The nanobody covered a helical face of a bacterial nucleotidyltransferase domain-containing protein, along with a neighboring strand and loop. This surface mixed acidic side chains with exposed aliphatic and aromatic ones. All structures and binding effects here were estimated by computation, and none was tested in the lab.

Target: MIPATGKTQVERVVRAFAEELVKRLGGQIYEVIWYGSTARGDAEEESDIDVAVICQSDDAKAEDFIWTIASEFGLEHDTFLDVRVISGERFYGEWGQLSYLAEDIQKEGIPIWKRSERATATN

Starting nanobody (VHH): EVQLQASGGGFVQPGGSLRLSCAASGYTDSLHIVGWFRQAPGKEREFVSAITLTDSGKTYYADSVKGRFTISRDNSKNTVYLQMNSLRAEDTATYYCAPIPGRQSLRQLIRSPYWGQGTQVTVSS

Here is the predicted structure of the unmutated complex.
Amino acid sequence: MIPATGKTQVERVVRAFAEELVKRLGGQIYEVIWYGSTARGDAEEESDIDVAVICQSDDAKAEDFIWTIASEFGLEHDTFLDVRVISGERFYGEWGQLSYLAEDIQKEGIPIWKRSERATATN
Amino acid sequence: EVQLQASGGGFVQPGGSLRLSCAASGYTDSLHIVGWFRQAPGKEREFVSAITLTDSGKTYYADSVKGRFTISRDNSKNTVYLQMNSLRAEDTATYYCAPIPGRQSLRQLIRSPYWGQGTQVTVSS
């Protein structure tokens, strides 16, 4: 089943993916954001579902682990996820504000899950 | 680099069985998921089955093969198997095994031009 054109069903899939990420990675996951053509509502039926995962680290080990989870989830739920892994330092910093990708995610993305503010306390 | 080699195809009558092998060699550190794919003439390549090579050993199947095909692995020989039972004419295809990389959607992988040779399975009376 490829649910790329039904926004309600796609949102349900992305929420289930976010739950799986948090189940496996806990506090390392800061935010999960659904974006791109499926979030805008202009996707073709075979479009990938674009998901940004904002997390503690975006080094190679973190990317490999999160992508392995995404691939397993996609196989298990018969869906296609295109995941972008971005550290919180980069996403919330100035470099995150300058890229076309970050702009697309921040301005057009639909927040799906966000870590409690206790872990992100400010001065 | 990891190299995956599919083998074991052949001719079989409807209702028959075949077992395909996918042998891994070379550098396997990043080989986390192995998938079987197939392509019939004039059709797009499609996903058949996958197995994780991690502790979990989870298996996945396309709906069209569930209950008929079984994927498994032999850790001592770095080999993945696809046992195909109750074969139908619609299963006739070239079968390929490939790593499922984490940084690429399955749909992007299926449409890639970089597939090696496969092993032919022909189901015919």

Numbering runs sequentially along each chain, with no antibody scheme. Every swap was in the nanobody, and each mutant was built on and compared with the current lead, initially the starting sequence.

## Mutant 1: positions 32 and 107

His32Phe/Arg107Val was predicted to diminish binding. His32 in CDR1 had only grazed the target's Thr68, whereas Arg107 in CDR3 had lain against target Glu46 and Phe80 and hydrogen-bonded to the Glu46 backbone. Valine is short and has no side-chain donor, so it may have left that loop poorly covered. The mutant could not be placed reliably, however, and either swap could have been responsible.

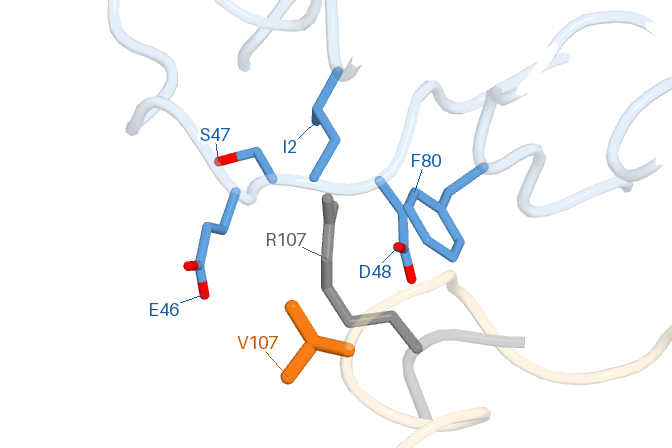
Arg107Val laid onto the earlier pose near Glu46, Asp48 and Phe80, with the old side chain gray, the new one orange and target residues blue. These views use one predicted model apiece and draw its polar contacts as dashes; the description keeps to bonds found in a majority of the models.

## Mutant 2: positions 33 and 101

With Ile33Gly/Pro101Ala, predicted binding was reduced. Ile33 in CDR1 had rested on Ser71 and Leu75 of the target helix, and Pro101 in CDR3 had brushed Ser71. Glycine removed a hydrophobic side chain, and both swaps would tend to loosen their loops. Either effect might have mattered, but no dependable binding mode emerged to check.

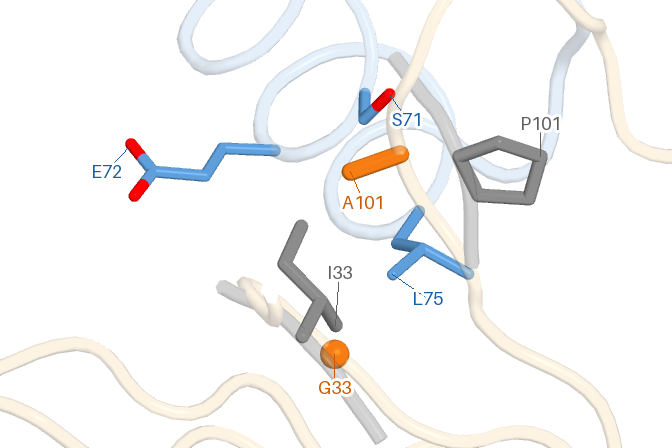
Ile33Gly/Pro101Ala beside target Ser71, Glu72 and Leu75.

## Mutant 3: positions 100 and 103

The Ile100Thr/Arg103Gly mutant was predicted to bind worse. In CDR3, Ile100 had touched target Leu75, while Arg103 had lain along Trp67 and formed a salt bridge with Glu63. Threonine offers less nonpolar surface and glycine has no side chain, so lost packing was a plausible cause. The new contacts remained uncertain.

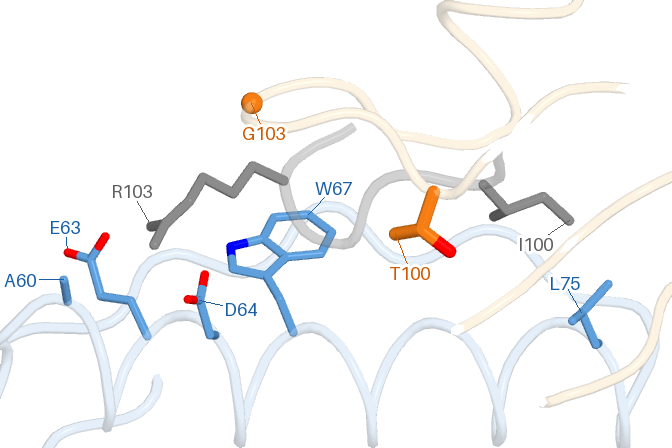
Arg103Gly/Ile100Thr overlaid on the earlier pose, with target Glu63, Trp67 and Leu75.

## Mutant 4: positions 103 and 105

Predicted binding was reduced for Arg103Lys/Ser105Val. Lysine kept the positive charge but lacked arginine's flat guanidinium group, which suits an aromatic neighbor such as target Trp67. Valine removed the hydroxyl from Ser105, a CDR3 residue that had hydrogen-bonded to target Asp48. With no trustworthy model of the complex, the two effects could not be separated.

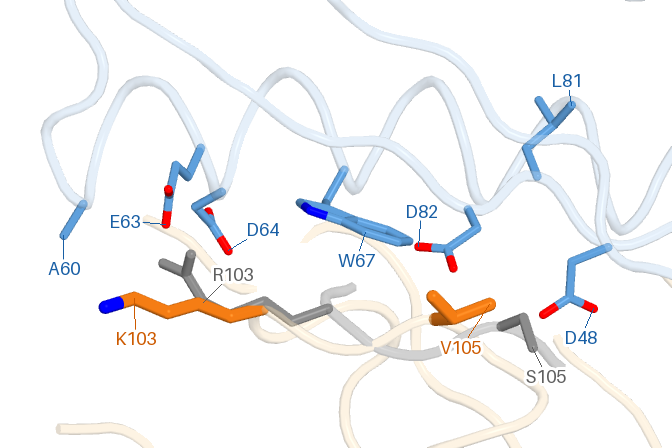
Arg103Lys/Ser105Val among target Asp48, Glu63, Trp67 and Asp82.

## Mutant 5: positions 52 and 107

Thr52Tyr/Arg107Asn was predicted to bind worse than the current lead. Thr52 in CDR2 had sat against target Glu72, where a large ring may have been hard to accommodate. Asparagine at 107 was short and polar, perhaps a poor partner for target Phe80. Both ideas stayed tentative because the mutant's position was unresolved.

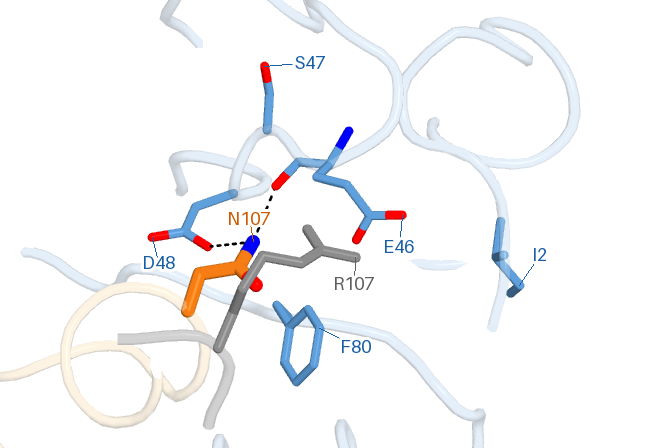
Arg107Asn near target Glu46, Ser47, Asp48 and Phe80.

## Mutant 6: positions 103 and 106

Arg103Tyr/Leu106Trp left predicted binding essentially unchanged. Tyr103 kept contact with target Trp67 but gave up the salt bridge to Glu63. Leu106 in CDR3 had leaned on target Phe80, whereas the tryptophan met Leu75, and the nanobody's Arg107 gained a salt bridge to target Asp78. Gains and losses apparently balanced, and the starting design remained the current lead.

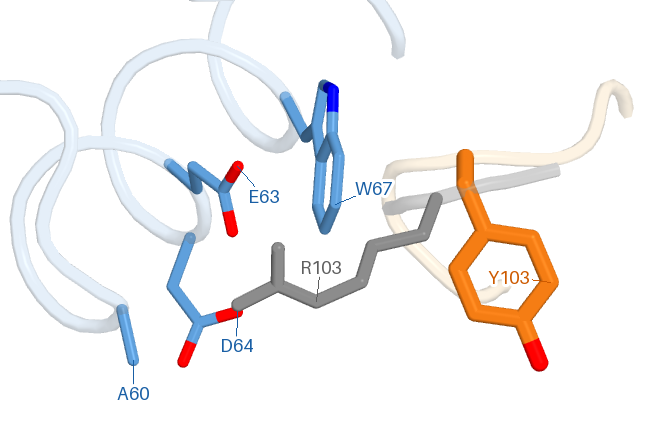
Arg103Tyr alongside target Glu63, Asp64 and Trp67.

## Mutant 7: positions 102 and 103

Gly102Ala/Arg103Phe was predicted to diminish binding sharply. Gly102 in CDR3 had skimmed target Trp67 and Ser71, and no credible pose was found after the swaps. Tyrosine had just been tolerated at 103, which cast some suspicion on the added methyl at 102, where it might have crowded the helix or restricted the loop. Neither swap was tested alone.

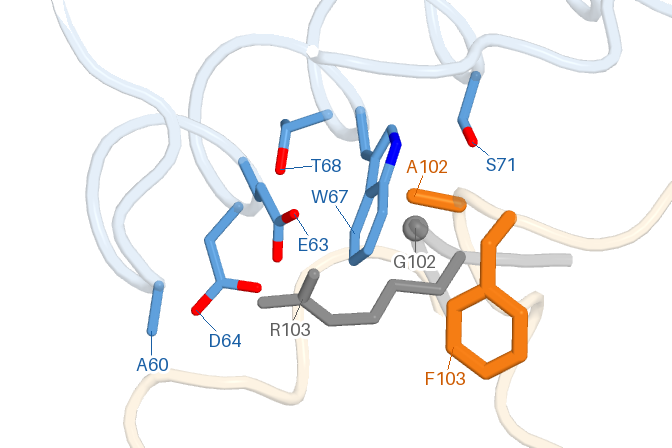
Arg103Phe/Gly102Ala next to target Glu63, Trp67 and Ser71.

## Mutant 8: positions 58 and 107

For Lys58Phe/Arg107Asp, predicted binding was greatly reduced. Lys58 in CDR2 had been close to the target's Arg24, so removing its charge might have relieved some repulsion. Aspartate at 107, though, put a negative charge where arginine had faced the acidic loop bearing Glu46 and Asp48. That mismatch could have outweighed any relief, although the modeled complex was too uncertain to show it.

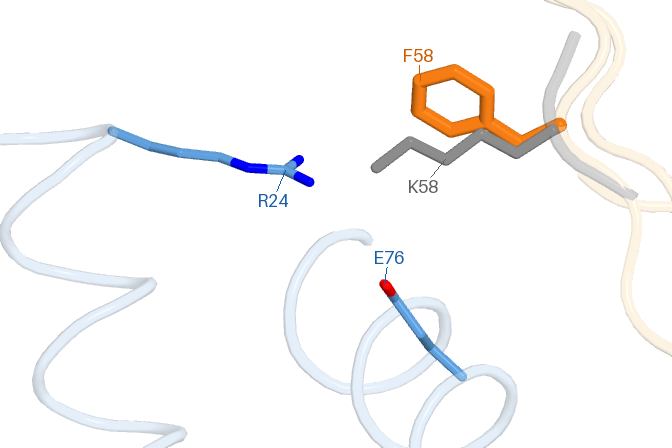
Lys58Phe superimposed on the earlier pose, near target Arg24 and Glu76.

## Mutant 9: positions 30 and 108

Ser30Arg/Gln108Lys was predicted to boost binding. Ser30 in CDR1 had made no lasting contact, but arginine reached Asp64 on the target helix and formed a salt bridge. Gln108 in CDR3 had only just reached target Asp48 and Asp82, while lysine paired with Asp82 on the strand. Long, positive side chains apparently suited these acidic edges, though the share of each was unknown. This mutant became the current lead.

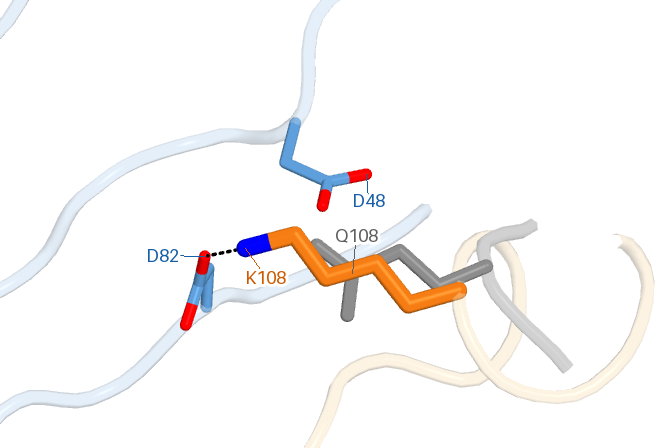
Gln108Lys facing target Asp48 and Asp82.

## Mutant 10: positions 58 and 107

The Lys58Leu/Arg107Glu pair was predicted to diminish binding. In the current lead, Lys58 had lightly touched target Glu76, and Arg107 had contacted Phe80, hydrogen-bonded to the backbone of Glu46 and Ser47, and formed a salt bridge with Asp48. Neither replacement held a consistent contact. The nanobody shifted, separating its Ile33 from target Glu72 and its Arg103 from Glu63. As with aspartate, repulsion from the acidic loop was a likely contributor.

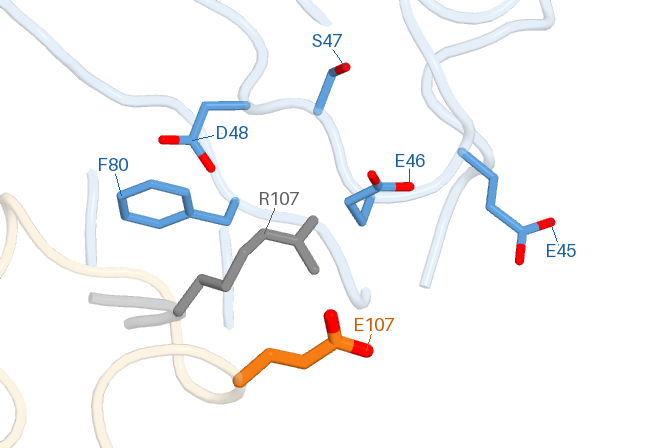
Arg107Glu at the target's Glu45 to Asp48 loop and Phe80.

## Mutant 11: positions 54 and 107

With Thr54Asp/Arg107Leu, predicted binding was improved. Leu107 gave up arginine's polar bonds but settled against target Ser47, Asp48 and Phe80, and the nanobody's Pro101 drew closer to Ser71. Position 107 therefore did not need a positive charge, and leucine may have supplied nonpolar reach that valine and asparagine lacked.

In CDR2, Thr54 had hardly touched target Glu72, and Asp54 now placed a like charge beside it, which offered no obvious benefit. Both swaps were carried forward in the current lead.

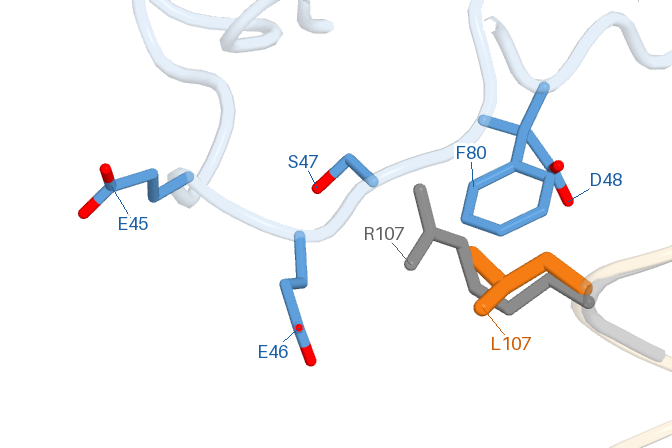
Arg107Leu with target Glu46, Ser47, Asp48 and Phe80.

## Mutant 12: positions 55 and 101

Asp55Ser/Pro101Thr was predicted to bind much better. Position 55 in CDR2 had no stable contact before or after. Pro101 had pressed against target Trp67 and Ser71, while threonine touched these and Thr68 only lightly. The backbone of neighboring Gly102 gained a hydrogen bond to target Ser71, and Arg103 lost its salt bridge to Glu63.

Removing proline may have let CDR3 settle differently, and shedding a negative charge may have helped near an acidic surface. Still, the contacts did not fully explain so large a gain. This mutant took over as the current lead.

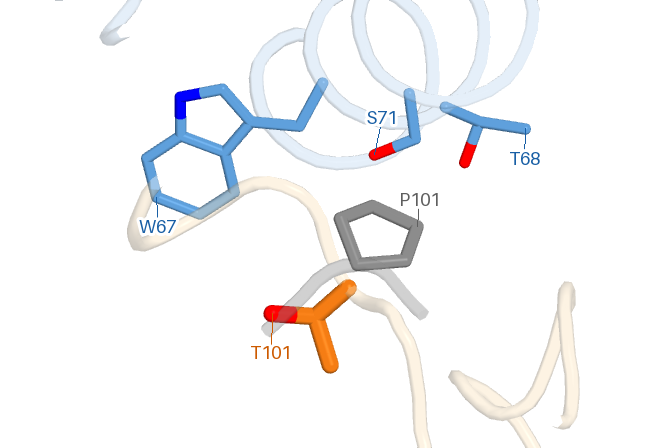
Pro101Thr beside target Trp67, Thr68 and Ser71.

## Mutant 13: positions 30 and 102

Predicted binding was reduced by Arg30Phe/Gly102Phe. Phe30 still touched target Asp64 but could not form a salt bridge. Phe102 lay against Asp64 and Trp67 in place of glycine's backbone hydrogen bond to Ser71, and Arg103 left Trp67. Arg103 did regain its bridge to target Glu63, and Arg111 in CDR3 bonded to the Glu46 backbone, but these apparently did not compensate.

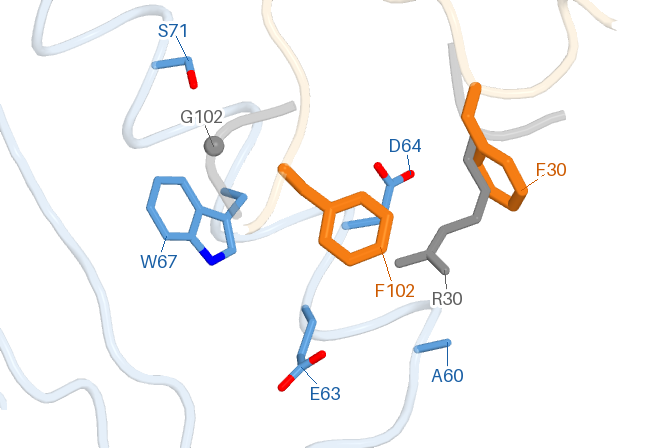
Gly102Phe/Arg30Phe around target Asp64, Trp67 and Ser71.

## Mutant 14: positions 30 and 103

Arg30Tyr/Arg103Val was predicted to bind far worse. Like phenylalanine, Tyr30 stayed against target Asp64 without the charge pairing. Val103 scarcely reached Trp67 and Ser71, and the nanobody's Leu107 lost contact with target Ser47. Giving up both the salt bridge and the cover over Trp67 plausibly accounted for the drop.

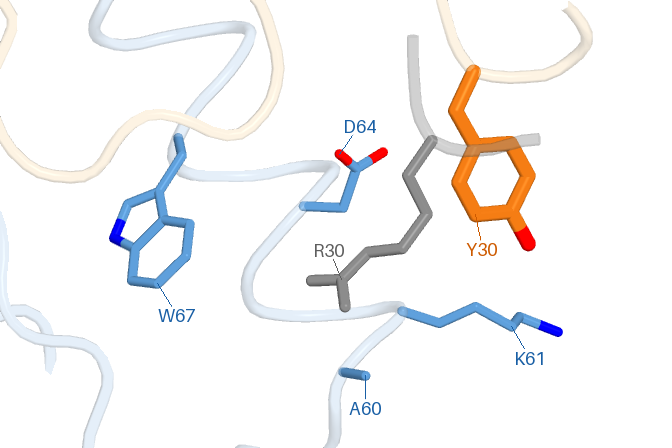
Arg30Tyr near target Ala60, Lys61, Asp64 and Trp67.

## Mutant 15: positions 50 and 103

Ala50Pro/Arg103Tyr was predicted to diminish binding severely. Ala50 at the base of CDR2 had nestled against target Leu75, and Arg103 against Trp67. The mutant yielded no convincing complex. Because Tyr103 had been tolerated in mutant 6, proline distorting the nanobody's strand was the likelier cause, though that earlier mutant had a different background and a second swap.

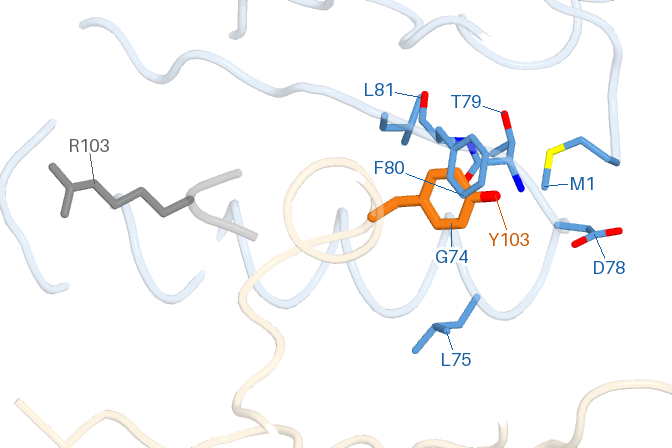
Arg103Tyr laid onto the earlier pose, with target Leu75, Asp78 and Phe80 drawn.

## The final design and the target's preferences

Mutant 12 was the best overall, combining Ser30Arg/Thr54Asp/Asp55Ser/Pro101Thr/Arg107Leu/Gln108Lys. It was predicted to bind far better than the starting nanobody, and its interface was modeled with confidence.

Final nanobody: EVQLQASGGGFVQPGGSLRLSCAASGYTDRLHIVGWFRQAPGKEREFVSAITLDSSGKTYYADSVKGRFTISRDNSKNTVYLQMNSLRAEDTATYYCAPITGRQSLLKLIRSPYWGQGTQVTVSS

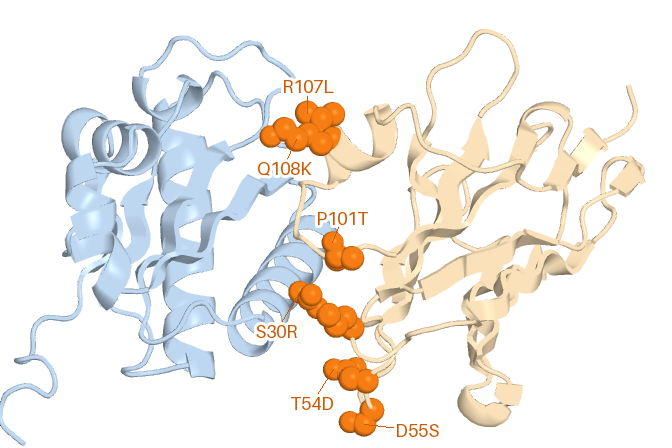
The whole final complex, with the target pale blue, the nanobody pale orange and side chains that differ from the start as orange spheres.

The predictions favored nonpolar cover for the target's hydrophobic residues: nanobody Phe47, Ala50 and Tyr60 on Leu75, and Leu106 and Leu107 on Phe80. Around these, they favored long, positive side chains facing target acids, with Arg30 at Asp64, Lys108 at Asp48 and Asp82, Lys58 at Glu76, and Arg111 at Glu46.

Along the target helix, the favored design kept nanobody Ile33 against Ser71, a compact Thr52 at Glu72, and glycine at 102, whose backbone bonded to Ser71 once 101 was threonine. Position 103 seemed to need a long or broad side chain over Trp67 more than a bridge to Glu63. Ser105 supplied a small hydrogen-bonding partner for target Asp48.

The predictions argued against acidic or short side chains at 107, aromatics in place of Arg30, any enlargement of Gly102, small residues at 33 or 103, and proline at 50. Since every swap came in a pair, these preferences remained inferences about individual positions.